# A helical minibinder against an EfeO-type cupredoxin-like domain

A tyrosine projects from a strand of this target, an EfeO-type cupredoxin-like domain-containing protein, at a site otherwise built largely from loops. All structures here were computed, and every binding change is a model's prediction rather than a measurement.

Target sequence: MIQKMLWIALAAIALLAGNALAQNSGTVTIALAARNSAFDRETITVPAGARVIIHFENRDRIPHNVSVYENGRAVKVIYYGRIINGLQDVQYEFTAPAQPGTHFFRCDLHPRGMIGDFVVE

Starting binder: DEEEEIEKEEEEFLESMENLLKQAKEKGNKKIEKILKKIIKAFKKYRKKRNKGNKKLTSKYIKELDKLMQKFGQ

Predicted complex (target, then binder):
Amino acid sequence: MIQKMLWIALAAIALLAGNALAQNSGTVTIALAARNSAFDRETITVPAGARVIIHFENRDRIPHNVSVYENGRAVKVIYYGRIINGLQDVQYEFTAPAQPGTHFFRCDLHPRGMIGDFVVE
Amino acid sequence: DEEEEIEKEEEEFLESMENLLKQAKEKGNKKIEKILKKIIKAFKKYRKKRNKGNKKLTSKYIKELDKLMQKFGQ
Repeated sequence: MIQKMLWIALAAIALLAGNALAQNSGTVTIALAARNSAFDRETITVPAGARVIIHFENRDRIPHNVSVYENGRAVKVIYYGRIINGLQDVQYEFTAPAQPGTHFFRCDLHPRGMIGDFVVE
Repeated sequence: DEEEEIEKEEEEFLESMENLLKQAKEKGNKKIEKILKKIIKAFKKYRKKRNKGNKKLTSKYIKELDKLMQKFGQ
């Protein structure tokens, strides 16, 4: 946290704050949990081009991940979330697609039962 | 019931990977074939060590599986 220094510092810091503000104004934080081999939500909705942060809690004893694909065919990967073991949490971070559209998220290890819509609007 | 559901999902994962491997062999894609073989092997080792209660080796094979899945998605 260096905001106090930013008020005393140069115009370059204001430029950096401007760039960070643009990223921060487009930042969305999503809380997502896995329990009983199910996600606690069926839909994630984010603004186009947003910086997405998913705080993923694995409340199961088995490993899970969260990956985002262009669609339900799960061929083109938008974001691969690393696999975490049971009873752990992780912060996934990526940039959402620039174009509105309906996409797909899943646990890659449980592709039939752990799925949802990743909506860009 | 929970254990039965988990094993069913894991069998479906392995079947999906085996089908992709078959397709890679038919198309002659040696790079994808090699990665998929490693994914299947790592997942089977993870299941075996988990079923034996070996937490250290289970964690090792989860980490190996993670690296392979990330490479496959590229």

The 74-residue binder laid helix 1 against the target's Asp108 to Gly113 loop, helix 2 against Pro63, and helix 3 along Tyr80 to Asn85. Each candidate carried edits to the binder, made on the best design so far and compared with it.

## Leucine in place of Tyr46

Tyr46, in helix 2, rested against the target's Pro63. The predicted outcome was a large loss of binding. No reliable complex emerged. Aromatic rings stack well against proline, and leucine may have lacked the necessary reach and flat face.

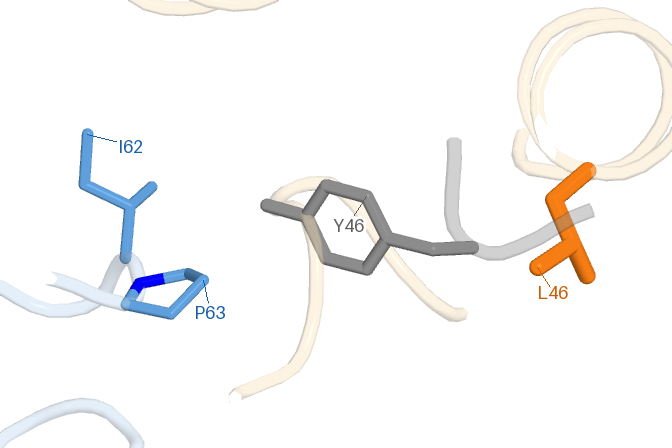
Leucine in place of Tyr46, overlaid on the earlier pose near target Ile62 and Pro63, with the old side chain gray, the new orange and target residues blue. The close-ups each come from a single predicted structure, whose polar contacts are dashed; the text goes by what most predictions agree on, which may be fewer bonds.

## Glutamine, phenylalanine, glycine and asparagine in place of Glu9, Leu65, Asp66 and Gln70

Glu9, in helix 1, touched the target's His110 and hydrogen-bonded to its Gly113 backbone; the helix 3 trio covered its Tyr80, Arg82 and Ile83. Predicted affinity declined sharply. The binder moved, bringing Gln9 to the target's Tyr79 and Tyr80 and Asn70 to Pro111. Positions 65 and 66 lost contact, though no single edit could be blamed.

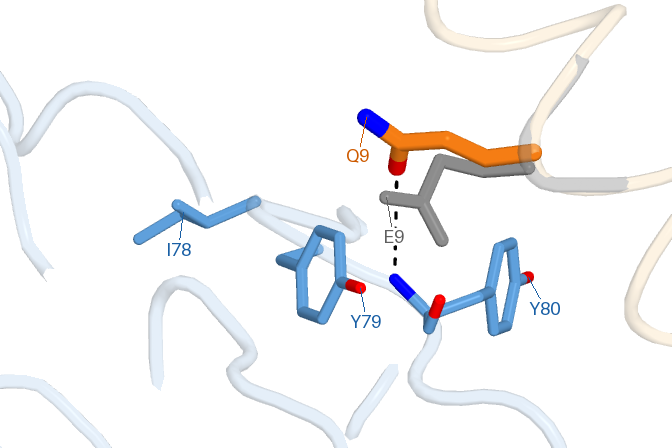
Glutamine in place of Glu9 near target Ile78, Tyr79 and Tyr80, with the old binder overlaid on the new pose.

## Asparagine in place of Asp66

Asp66 hydrogen-bonded to the target's Tyr80 and Ile83 backbone and lay against Arg82. With asparagine, modelled binding appeared diminished. The amide kept these contacts, although neighboring ones rearranged. Negative charge near that arginine may have mattered.

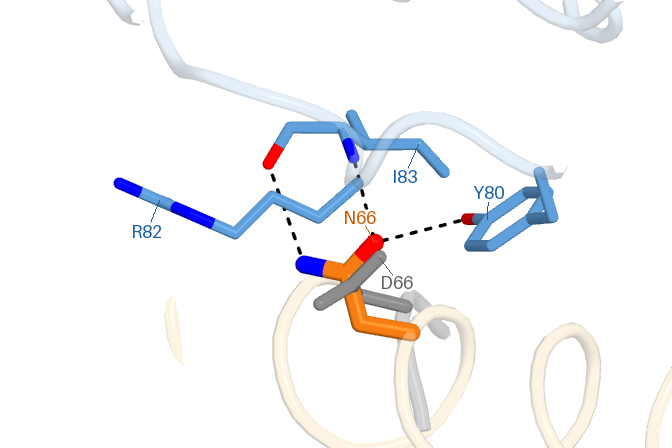
Asparagine in place of Asp66, with target Tyr80, Arg82 and Ile83.

## Glutamine in place of Glu9

Glu9 met the target's His110 and Gly113. The computed outcome of this edit alone was a large gain in binding, and it was carried forward. Gln9 stayed against His110 but hydrogen-bonded to the target's Ser37 instead of Gly113. A neutral amide can both donate and accept hydrogen bonds, and probably cost less to bury than a carboxylate.

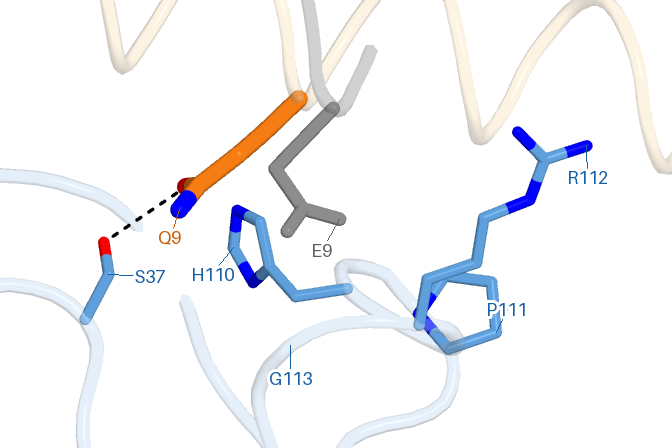
Glutamine in place of Glu9, with target Ser37 and His110 to Gly113.

## Methionine in place of Phe13

Phe13, in helix 1, covered the target's Asp108 and Leu109. Predicted affinity fell steeply. Met13 reached only Leu109, and the binder slid, losing contact with the target's Ile62 through Ile6 and with Pro63 through Tyr46. The rigid ring probably helped seat the binder.

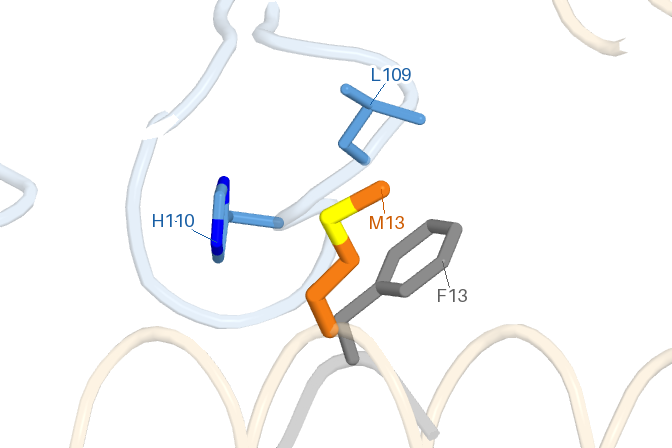
Methionine in place of Phe13 near target Leu109 and His110, with the old binder overlaid on the new pose.

## Proline, isoleucine, threonine and asparagine in place of Glu3, Leu65, Met69 and Gln70

Glu3 formed a salt bridge with the target's Arg61, while the helix 3 residues covered its Tyr80, Ile83, Asp108 and Leu109. Modelled binding appeared greatly diminished. The binder could not be placed reliably. Shorter or β-branched side chains may have thinned the helix 3 surface.

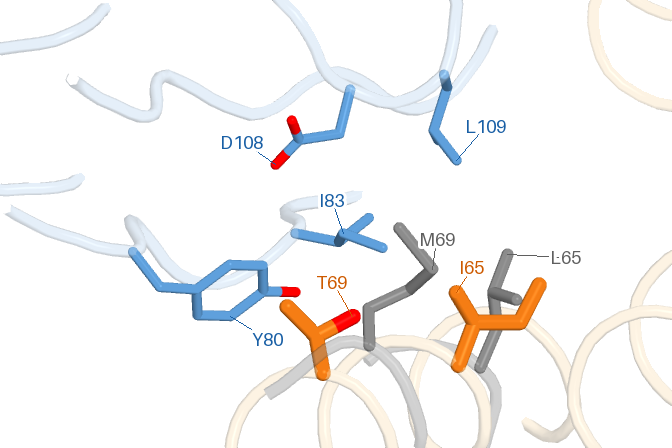
Threonine and isoleucine in place of Met69 and Leu65, overlaid on the earlier pose near target Tyr80, Ile83, Asp108 and Leu109.

## Leucine, arginine, arginine and phenylalanine in place of Glu2, Glu3, Gln9 and Tyr46

Glu2 had no lasting partner; the others met the target's Arg61, Ser37 and His110, and Pro63, respectively. The predicted outcome was a heavy loss of binding, with no dependable complex. Repulsion between Arg3 and the target's Arg61 was one possible contributor.

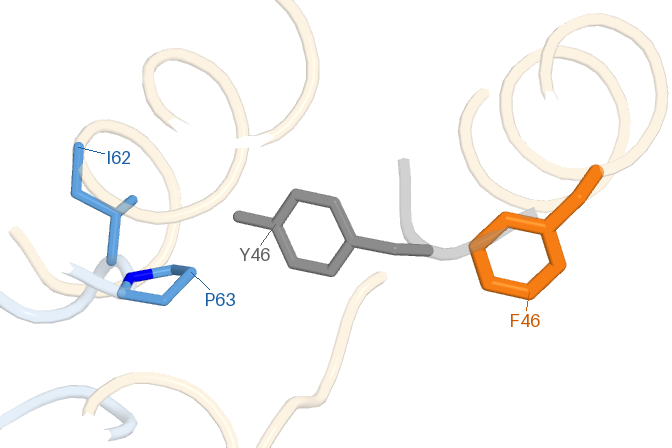
Phenylalanine in place of Tyr46, overlaid on the earlier pose near target Ile62 and Pro63.

## Lysine in place of Gln70

Gln70 leaned on the target's Tyr80. Computed affinity declined. Lysine kept that contact, so the contacts did not explain the loss.

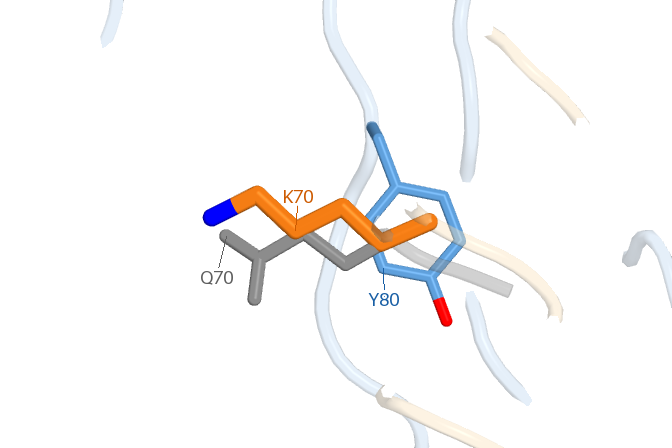
Lysine in place of Gln70, with target Tyr80.

## Tyrosine, phenylalanine, lysine and serine in place of Phe13, Tyr46, Leu65 and Asp66

These residues spanned the target's Pro63, Tyr80, Arg82, Ile83, Asp108 and Leu109. Predicted binding appeared much weaker, and the binder's placement became uncertain. Lysine facing a hydrophobic patch and a shorter side chain at 66 were plausible causes.

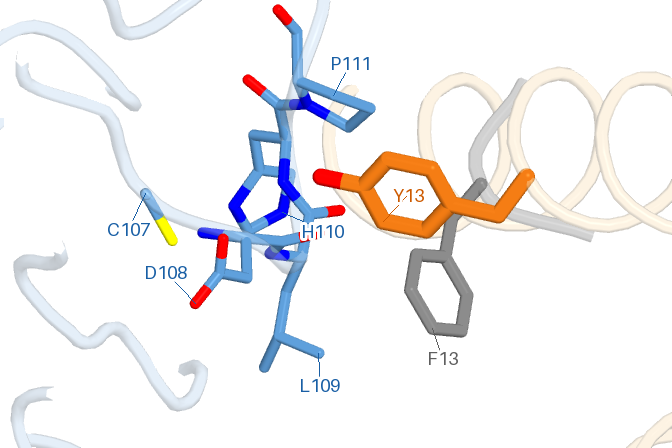
Tyrosine in place of Phe13, overlaid on the earlier pose near target Cys107 to Pro111.

## Tryptophan, threonine, threonine and valine in place of Ile6, Phe43, Ile62 and Gln70

Ile6 touched the target's Ile62, and Phe43 grazed its Leu109. The binder's own Ile62 met the target's Pro63 and Asn85, and Gln70 its Tyr80. The modelled outcome was a large loss of binding. Thr62 hydrogen-bonded to Asn85 and Trp6 reached Pro63, but the binder shifted and Tyr46 left that proline. The new contacts apparently did not compensate.

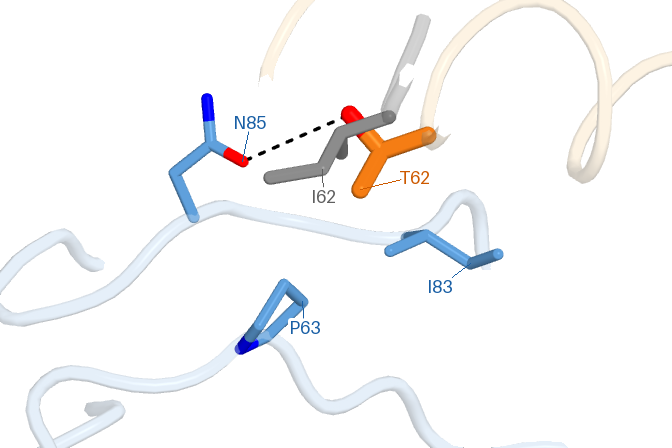
Threonine in place of binder Ile62, with target Pro63, Ile83 and Asn85.

## Aspartate in place of Glu15

Glu15, in helix 1, formed a salt bridge with the target's Arg112. Predicted affinity declined. Asp15 held no lasting contact, probably because it was one methylene too short.

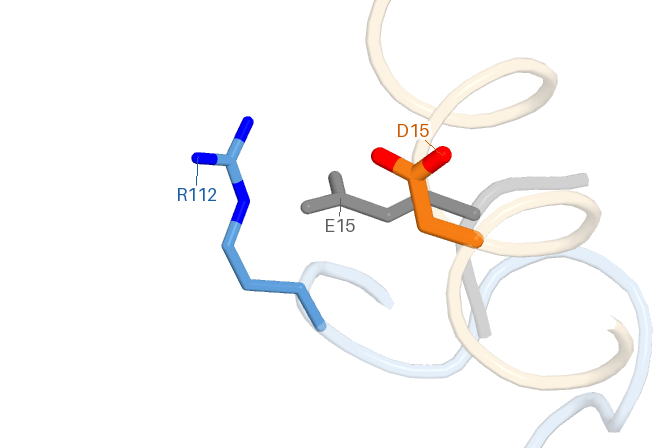
Aspartate in place of Glu15, with target Arg112.

## Valine in place of Leu65

Leu65 nestled against the target's Ile83 and Leu109. With valine, computed binding appeared diminished. Val65 only brushed Ile83, and the binder's Ile62 lost the target's Asn85. The smaller side chain probably left this patch underfilled.

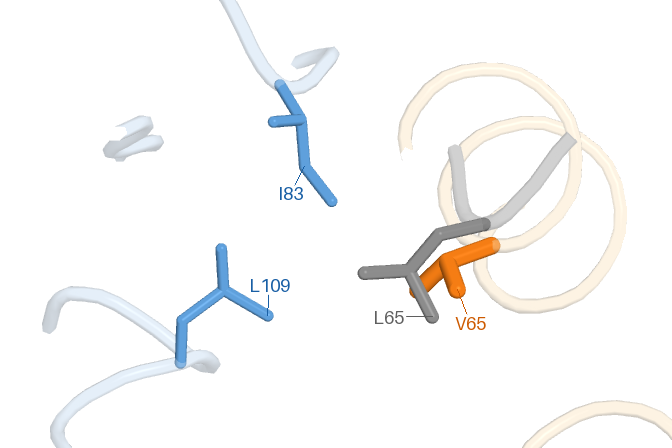
Valine in place of Leu65, with target Ile83 and Leu109.

## Alanine, leucine, asparagine and arginine in place of Glu3, Phe13, Glu15 and Tyr46

The glutamates paired with the target's Arg61 and Arg112, and the rings covered its Asp108, Leu109 and Pro63. The predicted outcome was a severe loss of binding. No trustworthy complex remained, perhaps because both charge pairing and aromatic packing had gone.

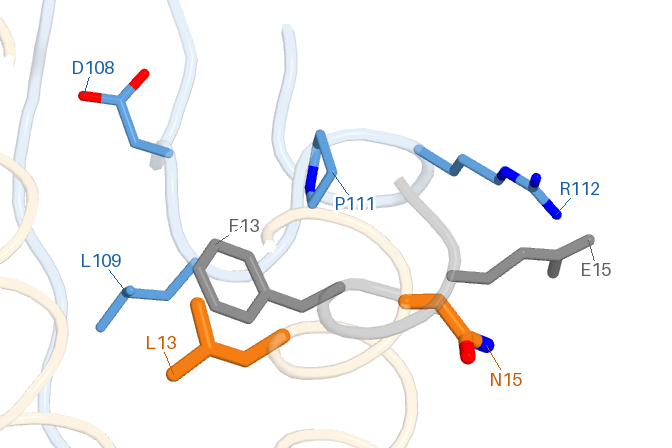
Leucine and asparagine in place of Phe13 and Glu15, overlaid on the earlier pose near target Asp108, Leu109, Pro111 and Arg112.

## Histidine in place of Gly73

Gly73, at the end of helix 3, just grazed the target's Val77. Modelled affinity improved, and the edit was kept. His73 lay against the target's Tyr69, Val77 and Tyr80 and hydrogen-bonded to Tyr69. Its polar ring apparently filled space that glycine had left empty.

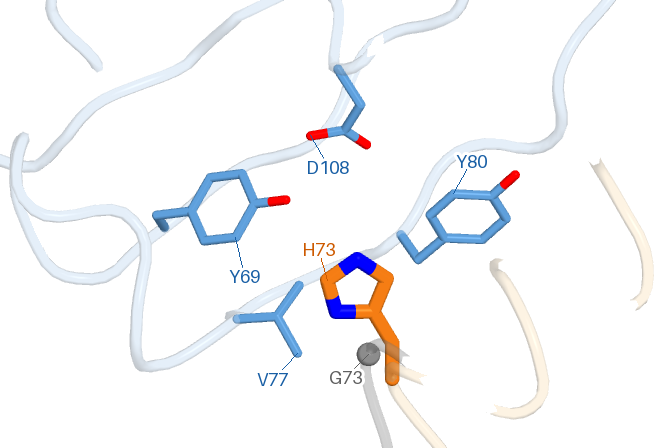
Histidine in place of Gly73, with target Tyr69, Val77, Tyr80 and Asp108.

## Aspartate in place of Ser16

Ser16, in helix 1, brushed the target's Pro111. Predicted binding appeared unaffected, and the edit was not kept. Asp16 formed a salt bridge with the target's Arg112, perhaps adding little because Glu15 had already paired with it.

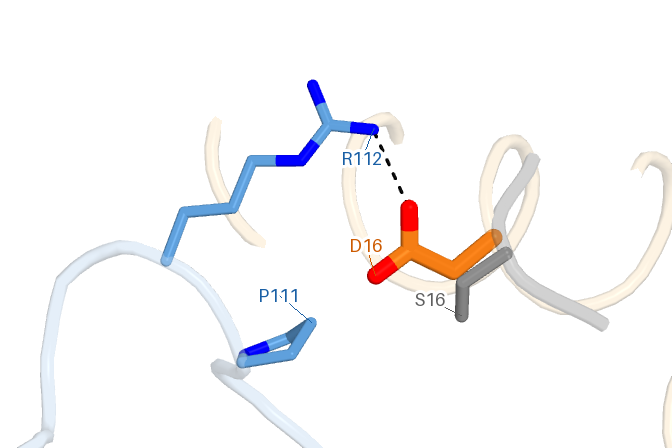
Aspartate in place of Ser16, with target Pro111 and Arg112.

## Aspartate, asparagine, phenylalanine and methionine in place of Glu2, Phe13, Leu65 and Gln70

Glu2 skimmed the target's Asn36; the others touched its Asp108 and Leu109, Ile83, and Tyr80, respectively. The computed outcome was a large loss of binding. Asn13 hydrogen-bonded to the Asp108 and Leu109 backbone and Phe65 reached Leu109, but the binder moved. Losing the ring at 13 may again have unseated it.

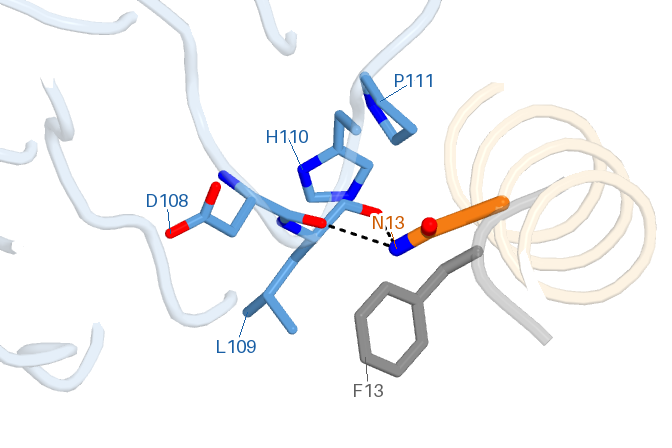
Asparagine in place of Phe13, with target Asp108 to Pro111.

## Aspartate, arginine, valine and asparagine in place of Ser16, Leu20, Leu65 and Gln70

Leu20, in helix 1, had no regular partner; the others met the target's Pro111, Ile83 and Tyr80, respectively. Predicted affinity improved, and all four edits were carried forward.

Asp16 now paired with the target's Arg106, and Arg20 hydrogen-bonded to the Ala74 backbone despite lying near Arg106's like charge. Glu12 gained hydrogen bonds to the target's Arg112 and Gly113 backbone. Asn70 stayed against Tyr80, while Val65 only skimmed Ile83. The new polar network may have outweighed valine's earlier cost, but no edit could be credited individually.

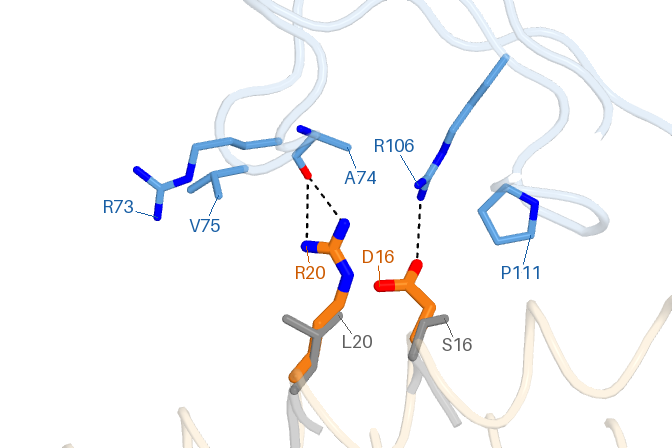
Arginine and aspartate in place of Leu20 and Ser16, with target Arg73, Ala74, Val75, Arg106 and Pro111.

## Alanine in place of Ile32

Ile32, in helix 2, made no lasting target contact. Modelled binding appeared unaffected, and the edit was set aside. Alanine likewise stayed clear of the target, which probably explained the tolerance.

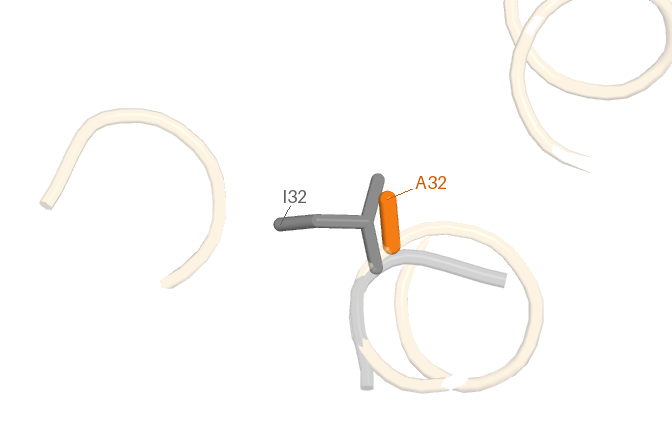
Alanine in place of Ile32, with no target residue close enough to draw.

## Tyrosine, proline, aspartate and leucine in place of Glu12, Phe13, Glu15 and Ile62

The helix 1 trio held the target's Asp108 to Gly113 loop, and the binder's Ile62 touched the target's Pro63. The predicted outcome was a large loss of binding. Tyr12 hydrogen-bonded to Arg112 and Leu62 reached Ile83, but the salt bridges from positions 15 and 16 disappeared, as did the Tyr46 contact. Proline may also have distorted helix 1.

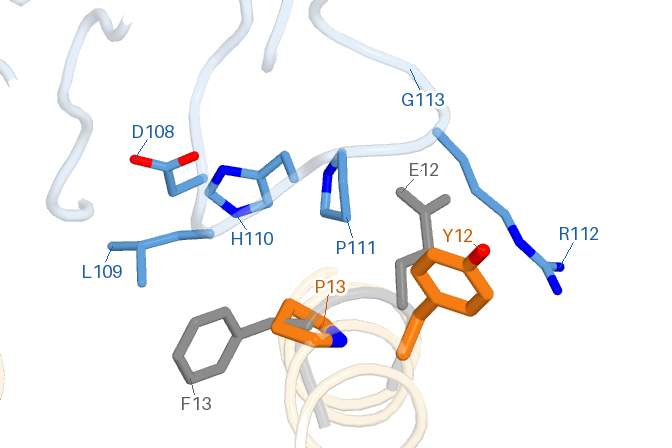
Tyrosine and proline in place of Glu12 and Phe13, with target Asp108 to Gly113.

## The overall best design

The best design carried Gln9, Asp16, Arg20, Val65, Asn70 and His73. Its interface was modelled with confidence, and its predicted binding was far better than the starting binder's.

Final binder: DEEEEIEKQEEEFLEDMENRLKQAKEKGNKKIEKILKKIIKAFKKYRKKRNKGNKKLTSKYIKEVDKLMNKFHQ

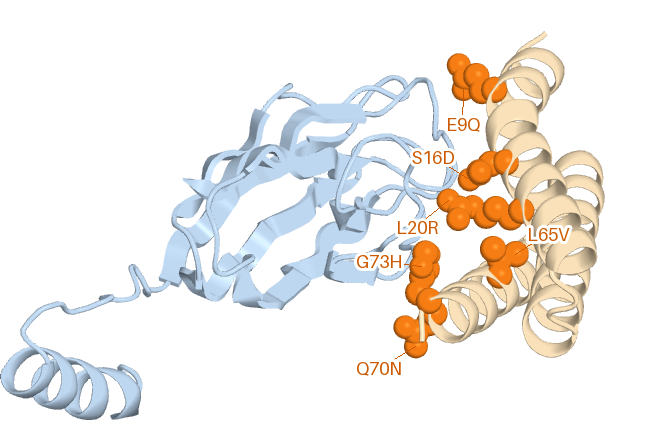
The final complex, with the target pale blue, the binder pale orange and side chains that differ from the start as orange spheres.

## What the predictions favored

On helix 1, the predictions favored neutral glutamine at 9 beside the target's Ser37, phenylalanine at 13 over Asp108 and Leu109, and glutamate at 15, long enough to reach Arg112. Glu12, Asp16 and Arg20 extended the polar contacts, although the last two showed a benefit only within a group of edits.

Elsewhere, they favored tyrosine at 46 against the target's Pro63, aspartate at 66 beside Tyr80 and Arg82, and histidine at 73 against Tyr69, Val77 and Tyr80. Hydrophobic Ile6, Ile62 and Met69 of the binder lined the interface but were never tested singly.

The edits to avoid were replacing Phe13 or Tyr46, shortening Glu15, neutralizing Asp66, placing lysine at 70, and shrinking Leu65 on its own. New hydrogen bonds did not rescue candidates that had shifted out of position.